Fitting a minibinder to Arp2/3 complex subunit 5

A protein surface that mixes oily side chains with polar ones poses a chemical problem: a binder has to cover the first kind while leaving the second with water or a hydrogen-bonding partner. Here that surface is a mostly helical site on actin-related protein 2/3 complex subunit 5 from Neocallimastigaceae, and the binder has 93 residues.

Target sequence: MSANRKLNVDIDEDFEEEVEADVGVDNLAKYNSLCDDVKSNILKGDLSSAIKRAVSEAFISKKAPQDIRERCISTVIEAMCAVKTLEIPTIVKQLTNDELDILMKFVYVGMASPEVYNSSILITWHEKIVNVAGLGCIVRVLTDRNTV

Starting binder: MKKLNKKERKEHEKIKNELAPIVGDVLAMKSEEDRKIIKKKLDKTIEKAKKAKFYMAFFLIYTLIKKLEGQEEAEDFKKFVEEFKVANGYPAN

Predicted structure:
């Protein structure tokens, strides 16, 4: 009876420690500031400014702590879901292509959690963004390693 | 959101990696022959996405069907998405 075949020691490629300092204290403060600013604009009823603020920075890193990432993303998606359908095209037209790429990342993250977020409003955001930015936006979002 | 296990996440990532080139193919599409080739690739990937229950991918797939086949075929896929939502306990829109 040969156990020599190999009780495989699993190489645990699923386990990676985050070793980069770019998710350190400075980055956490930046993410918290973004979320606070977005929330402040939501409370003022200024959803256009909330969304503009949300897309003014690079999309939150996959390496950020999960609780902070989820809080920031959920705050932005809540703002998007609060926008009246009629206003969505107006907001989309005011954004640059870089900003639309960031916004589309929020759309895809929200679509991945249909039990939490209204898919109907996110589908509308998706359609209106594609109408302005084209399918290239989708390619960039899907191939960006720091994405959804 | 984080309800997927590691195996499911890897499968969804593979499907996403299949869909990205298909979007590029649609952007570069110049002929009916191109459309037929792209549709064949998409149909295969659609079946993978359905089997993997990759809900987020369905919205991209809807957009691609609309581009390749038109609004009526896209609406048929949207009906599938609505049925999928009910079957899996997702809120209706």
């Amino acid at each position: 009876m040969s156990a020599n075949r190999k009780l495989n020691v699993d190489i645990d490629e699923d386990f990676e420690e985050e070793v980069e300092a770019d998710v350190g204290v400075d980055n956490l403060a930046k993410y918290n500031s973004l979320c606070d600013d977005v929330k402040s604009n939501i409370l003022k009823g200024d959803l256009s400014s909330a969304i503009k603020r949300a897309v003014s920075e690079a999309f939150i890193s996959k390496k950020a702590p999960q609780d902070i990432r989820e809080r920031c993303i959920s705050t932005v998606i809540e703002a998007m879901c609060a926008v009246k359908t009629l206003e969505i095209p107006t907001i989309v037209k005011q954004l640059t292509n870089d900003e639309l790429d960031i916004l589309m990342k929020f759309v895809y993250v929200g679509m991945a959690s249909p039990e939490v977020y209204n898919s109907s409003i996110l589908i509308t955001w998706h359609e209106k963004i594609v109408n302005v930015a084209g399918l290239g936006c989708i390619v960039r979002v899907l191939t960006d390693r720091n994405t959804v | 959101m984080k309800k997927l296990n590691k195996k499911e996440r890897k499968e969804h990532e593979k499907i996403k990696n299949e869909l990205a080139p298909i979007v590029g193919d649609v952007l570069a599409m110049k002929s009916e022959e191109d459309r037929k080739i792209i549709k064949k690739k998409l149909d295969k990937t659609i079946e993978k996405a359905k089997k993997a229950k990759f809900y987020m991918a369905f919205f991209l797939i809807y957009t691609l069907i609309k581009k390749l086949e038109g609004q009526e075929e896209a609406e048929d896929f949207k009906k599938f998405v609505e049925e999928f939502k009910v079957a899996n306990g997702y809120p209706a829109n």

Each candidate makes one change to the parent, the best binder so far. All structures and outcomes here are computed predictions, untested in the laboratory.

Binder Lys10, in helix 1, has no lasting contact with the target. What does reversing its charge with K10E do?

Result: Predicted binding is about the same. Glu10 also finds no steady partner, which probably explains why the charge matters little.

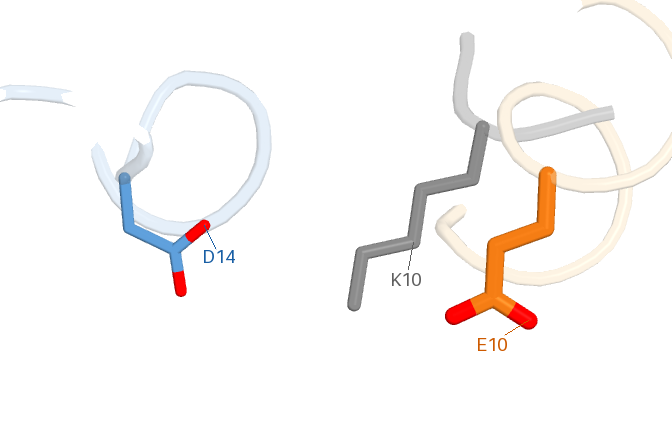
K10E with target Asp14, showing the old side chain in gray, the new one in orange and the target residue in blue. Only one of the repeated predictions is pictured each time, with dashes for its possible hydrogen bonds; a bond that most other predictions lack is treated as absent in the text.

Binder Ala20, in helix 1, rests against target Leu142. How does A20F fare?

Result: The candidate is a poorer predicted binder. Phe20 reaches target Leu142 and Thr143, but the binder shifts. Its Tyr62 and Lys78 gain contacts, while its Lys16 leaves target Leu142 and its Met56 leaves target Met111. The ring seems too bulky for the original arrangement.

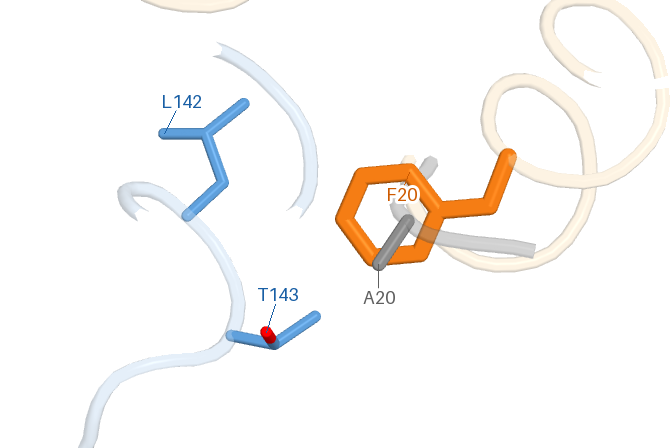
A20F with target Leu142 and Thr143.

Binder Met1, in the opening loop, hydrogen-bonds through its backbone to target Glu115. What follows from M1L?

Result: Predicted binding holds level. Leu1 lies against target Glu115 without the hydrogen bond, apparently an even trade.

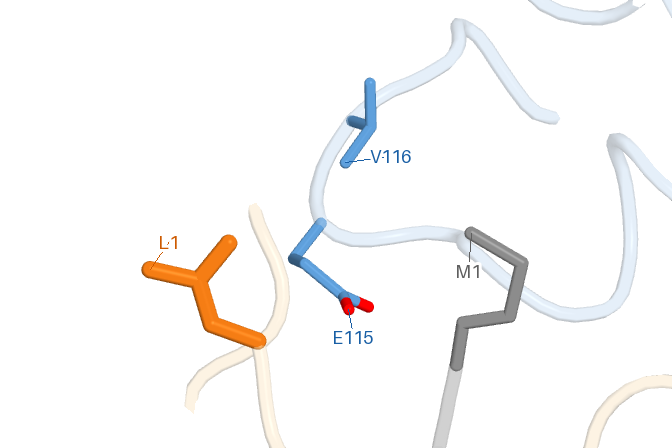
M1L with target Glu115 and Val116, the old binder overlaid on the new pose.

Next in that loop, binder Lys2 has no regular target partner. Does K2Y matter?

Result: It makes little difference to predicted binding. Tyr2 only grazes target Glu115, probably burying little of its ring.

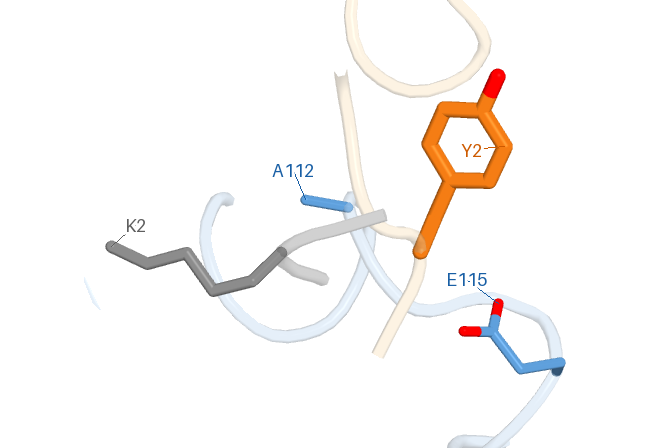
K2Y with target Ala112 and Glu115, the old binder overlaid on the new pose.

The parent still has Met1 and its backbone bond to target Glu115. What if M1K puts a positive charge there?

Result: The two are comparable predicted binders. Lys1 merely brushes target Glu115, and binder Lys85 gains a hydrogen bond to target Ser120. The chain end may be too mobile for its side chain to count.

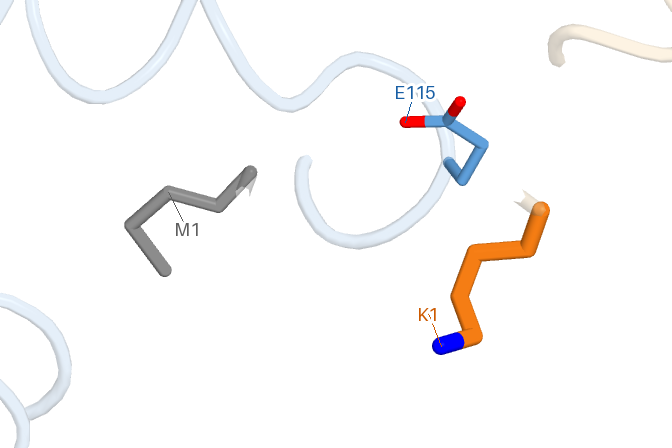
M1K with target Glu115, the old binder overlaid on the new pose.

Binder Phe59, in helix 3, sits against target Met111 and Ile123. What is the effect of F59K?

Result: The change is predicted to diminish binding sharply. The binder can no longer be placed reliably, so its new contacts are unknown. A likely cause is the cost of pushing a charge against nonpolar side chains.

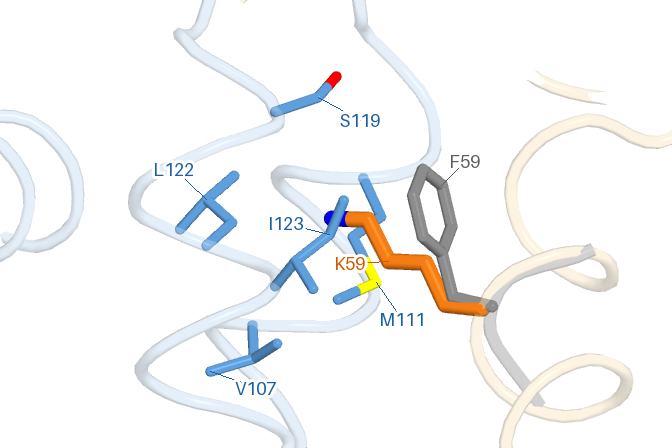
F59K, overlaid on the parent's pose, with target Val107, Met111, Ser119, Leu122 and Ile123.

Its helix neighbor, binder Leu60, touches target Ile138. How does L60Y compare?

Result: This is a far poorer predicted binder. Tyr60 meets target Tyr108, Ile138 and Leu142, and binder Thr63 also reaches that isoleucine, while binder Met56 loses target Met111. Despite the added contacts, the large ring may keep helix 3 from seating well.

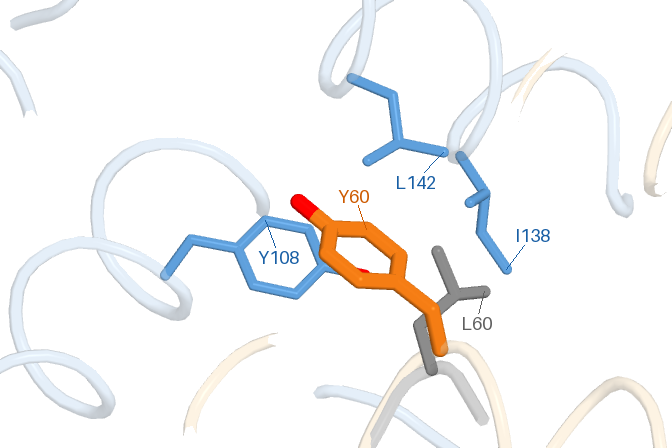
L60Y with target Tyr108, Ile138 and Leu142.

Binder Pro91, in the closing loop, skims target Pro114 and Glu115. What happens with P91K?

Result: Predicted binding is essentially unchanged. Lys91 lies against target Glu115 and Val116 and hydrogen-bonds to the target backbone at Pro114 and Val116. These bonds may simply replace ones made with water.

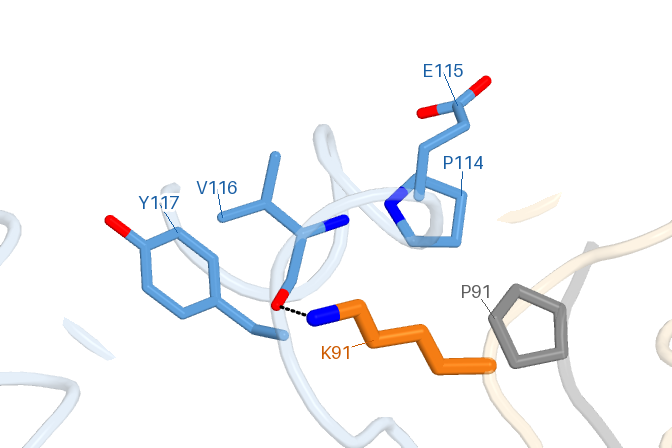
P91K with target Pro114, Glu115, Val116 and Tyr117.

The parent is still the starting binder, with Leu60 against target Ile138. What does shortening that side chain with L60A do?

Result: L60A is predicted to boost binding, and this candidate becomes the parent. Ala60 only brushes target Tyr108, His126, Ile138 and Leu142, but binder Tyr62 now hydrogen-bonds to target Glu127, and binder Thr63 meets target Ile138. Binder Val26 and Met56 lose target Leu135 and Met111, respectively. Less bulk plausibly lets helix 3 settle so that its other residues engage.

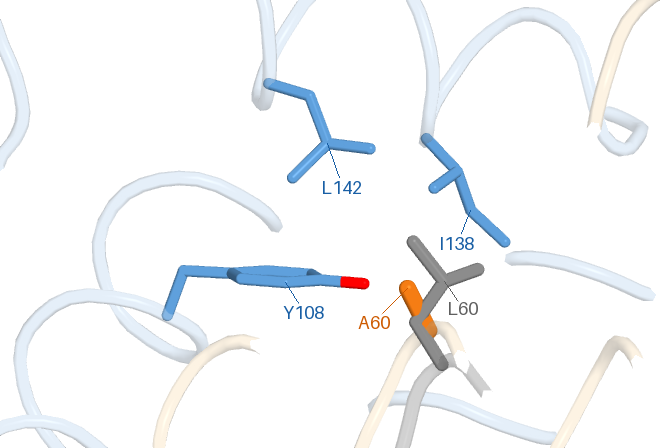
L60A with target Tyr108, Ile138 and Leu142.

Binder Leu27, in helix 1, leans on target Leu135. How does swapping in its isomer, L27I, turn out?

Result: The candidate is a better predicted binder and is carried forward. Ile27 keeps the same partner, while binder Val23 gains target Ile138 and binder Lys85 gains target Pro114. Branching nearer the backbone may adjust the fit, though the contact at position 27 does not itself explain the gain.

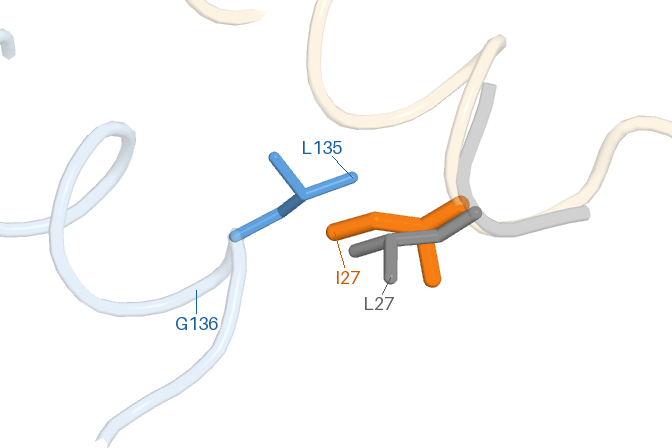
L27I with target Leu135 and Gly136.

In this parent, binder Phe59 contacts target Val107, Tyr108, Met111, Leu122, Ile123 and His126. What comes of F59P?

Result: Binding is predicted to get a boost, making this the new parent. Pro59 retains target Met111, Ile123 and His126. In binder helix 4, Lys78 now touches target Ser120 and hydrogen-bonds to target Thr124, and Val81 meets target Ile123. Binder Met56 loses target Val148, and binder Ala60 loses a backbone hydrogen bond to target Tyr108. Proline is often tolerated near the start of a helix. Uncharged, unlike lysine, and smaller than phenylalanine, it may cover the oily patch while letting helix 4 approach.

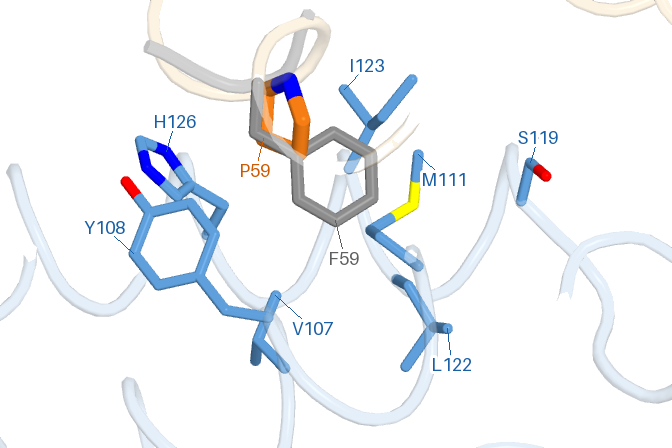
F59P with target Val107, Tyr108, Met111, Ser119, Leu122, Ile123 and His126.

Binder Ala60 now lightly touches target Tyr108, His126 and Ile138. Where does A60V stand?

Result: It roughly ties with the parent in predicted binding, so alanine stays. Val60 makes fuller contact with target Tyr108 and Ile138. There appears to be room for valine but no reward for it.

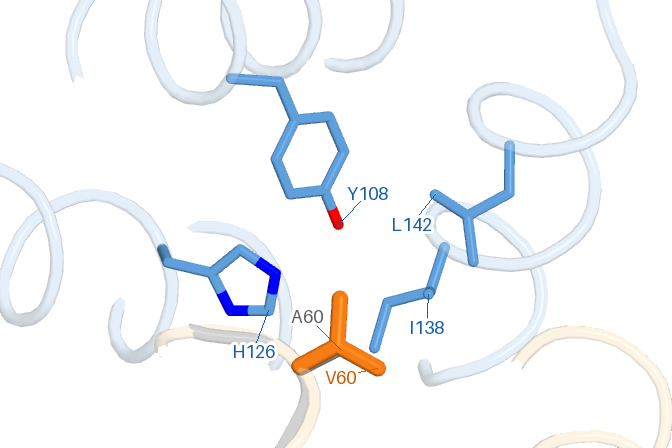
A60V with target Tyr108, His126, Ile138 and Leu142.

Binder Pro21, in helix 1, makes no sustained target contact. Does P21D alter anything?

Result: Predicted binding hardly moves, presumably because Asp21 also stays clear of the target.

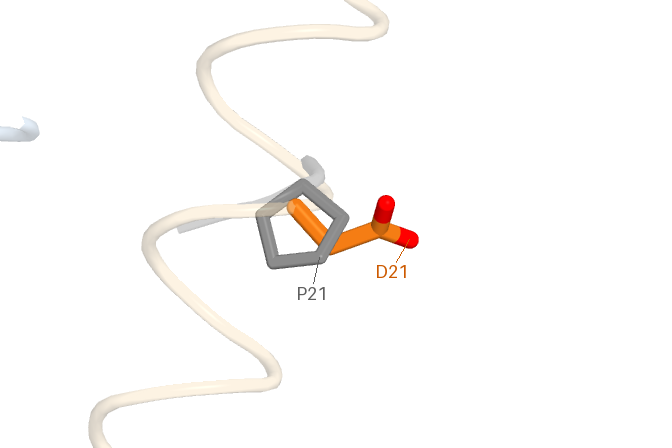
P21D, with no target residue near enough to draw.

Binder Ile27 rests on target Leu135. What about the more flexible side chain of I27M?

Result: The candidate is a similar predicted binder, and isoleucine is kept. Met27 touches the same leucine, which seems to accept either shape.

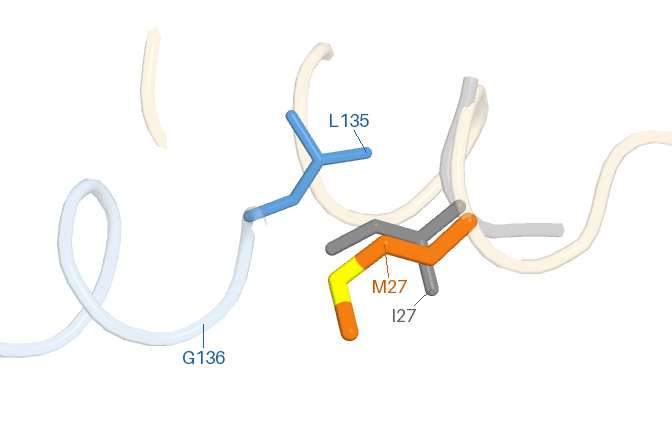
I27M with target Leu135 and Gly136.

Binder Ala57, in helix 3, lacks a steady target partner. What does lengthening it with A57M do?

Result: No clear change in binding is predicted. Met57 reaches target Tyr108 and Leu142, and binder Met56 gains target Ala112. The contacts do not reveal why this brings no benefit.

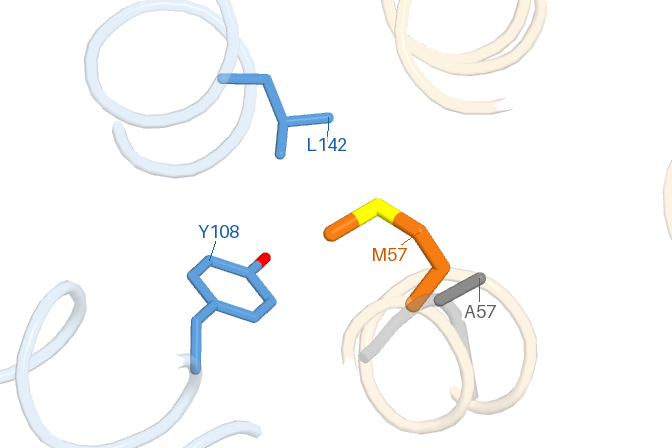
A57M with target Tyr108 and Leu142.

The best design overall carries L60A, L27I and F59P, and it is a far better predicted binder than the start.

Final binder: MKKLNKKERKEHEKIKNELAPIVGDVIAMKSEEDRKIIKKKLDKTIEKAKKAKFYMAFPAIYTLIKKLEGQEEAEDFKKFVEEFKVANGYPAN

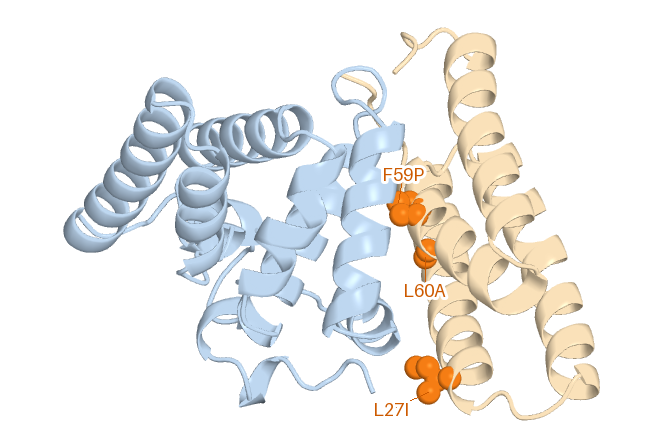
The final complex, with the target pale blue, the binder pale orange and the side chains changed by L27I, F59P and L60A as orange spheres.

Against this target, the predictions favor nonpolar cover of modest size. Binder Val23 and Ile27 cover the area around target Leu135, with methionine serving about equally at 27, and binder Lys16 lies on target Leu142. In binder helix 3, Tyr55 and Met56 meet target Pro114 and Tyr108, compact Pro59 meets target Met111 and Ile123, and position 60 does best with alanine or valine.

Polar partners surround this core in the favored design. Binder Tyr62 and Lys66 pair with target Glu127 through a hydrogen bond and a salt bridge, while binder Thr63, Lys78 and Lys85 hydrogen-bond to target His126, Thr124 and Ser119, respectively. These positions are not varied, so their value is inferred from the structure.

The predictions are indifferent to the changes tried at binder positions 1, 2, 10, 21, 57 and 91. They argue against lysine at 59, against aromatic bulk at 20 or 60, and against judging a side chain by how much of the target it touches.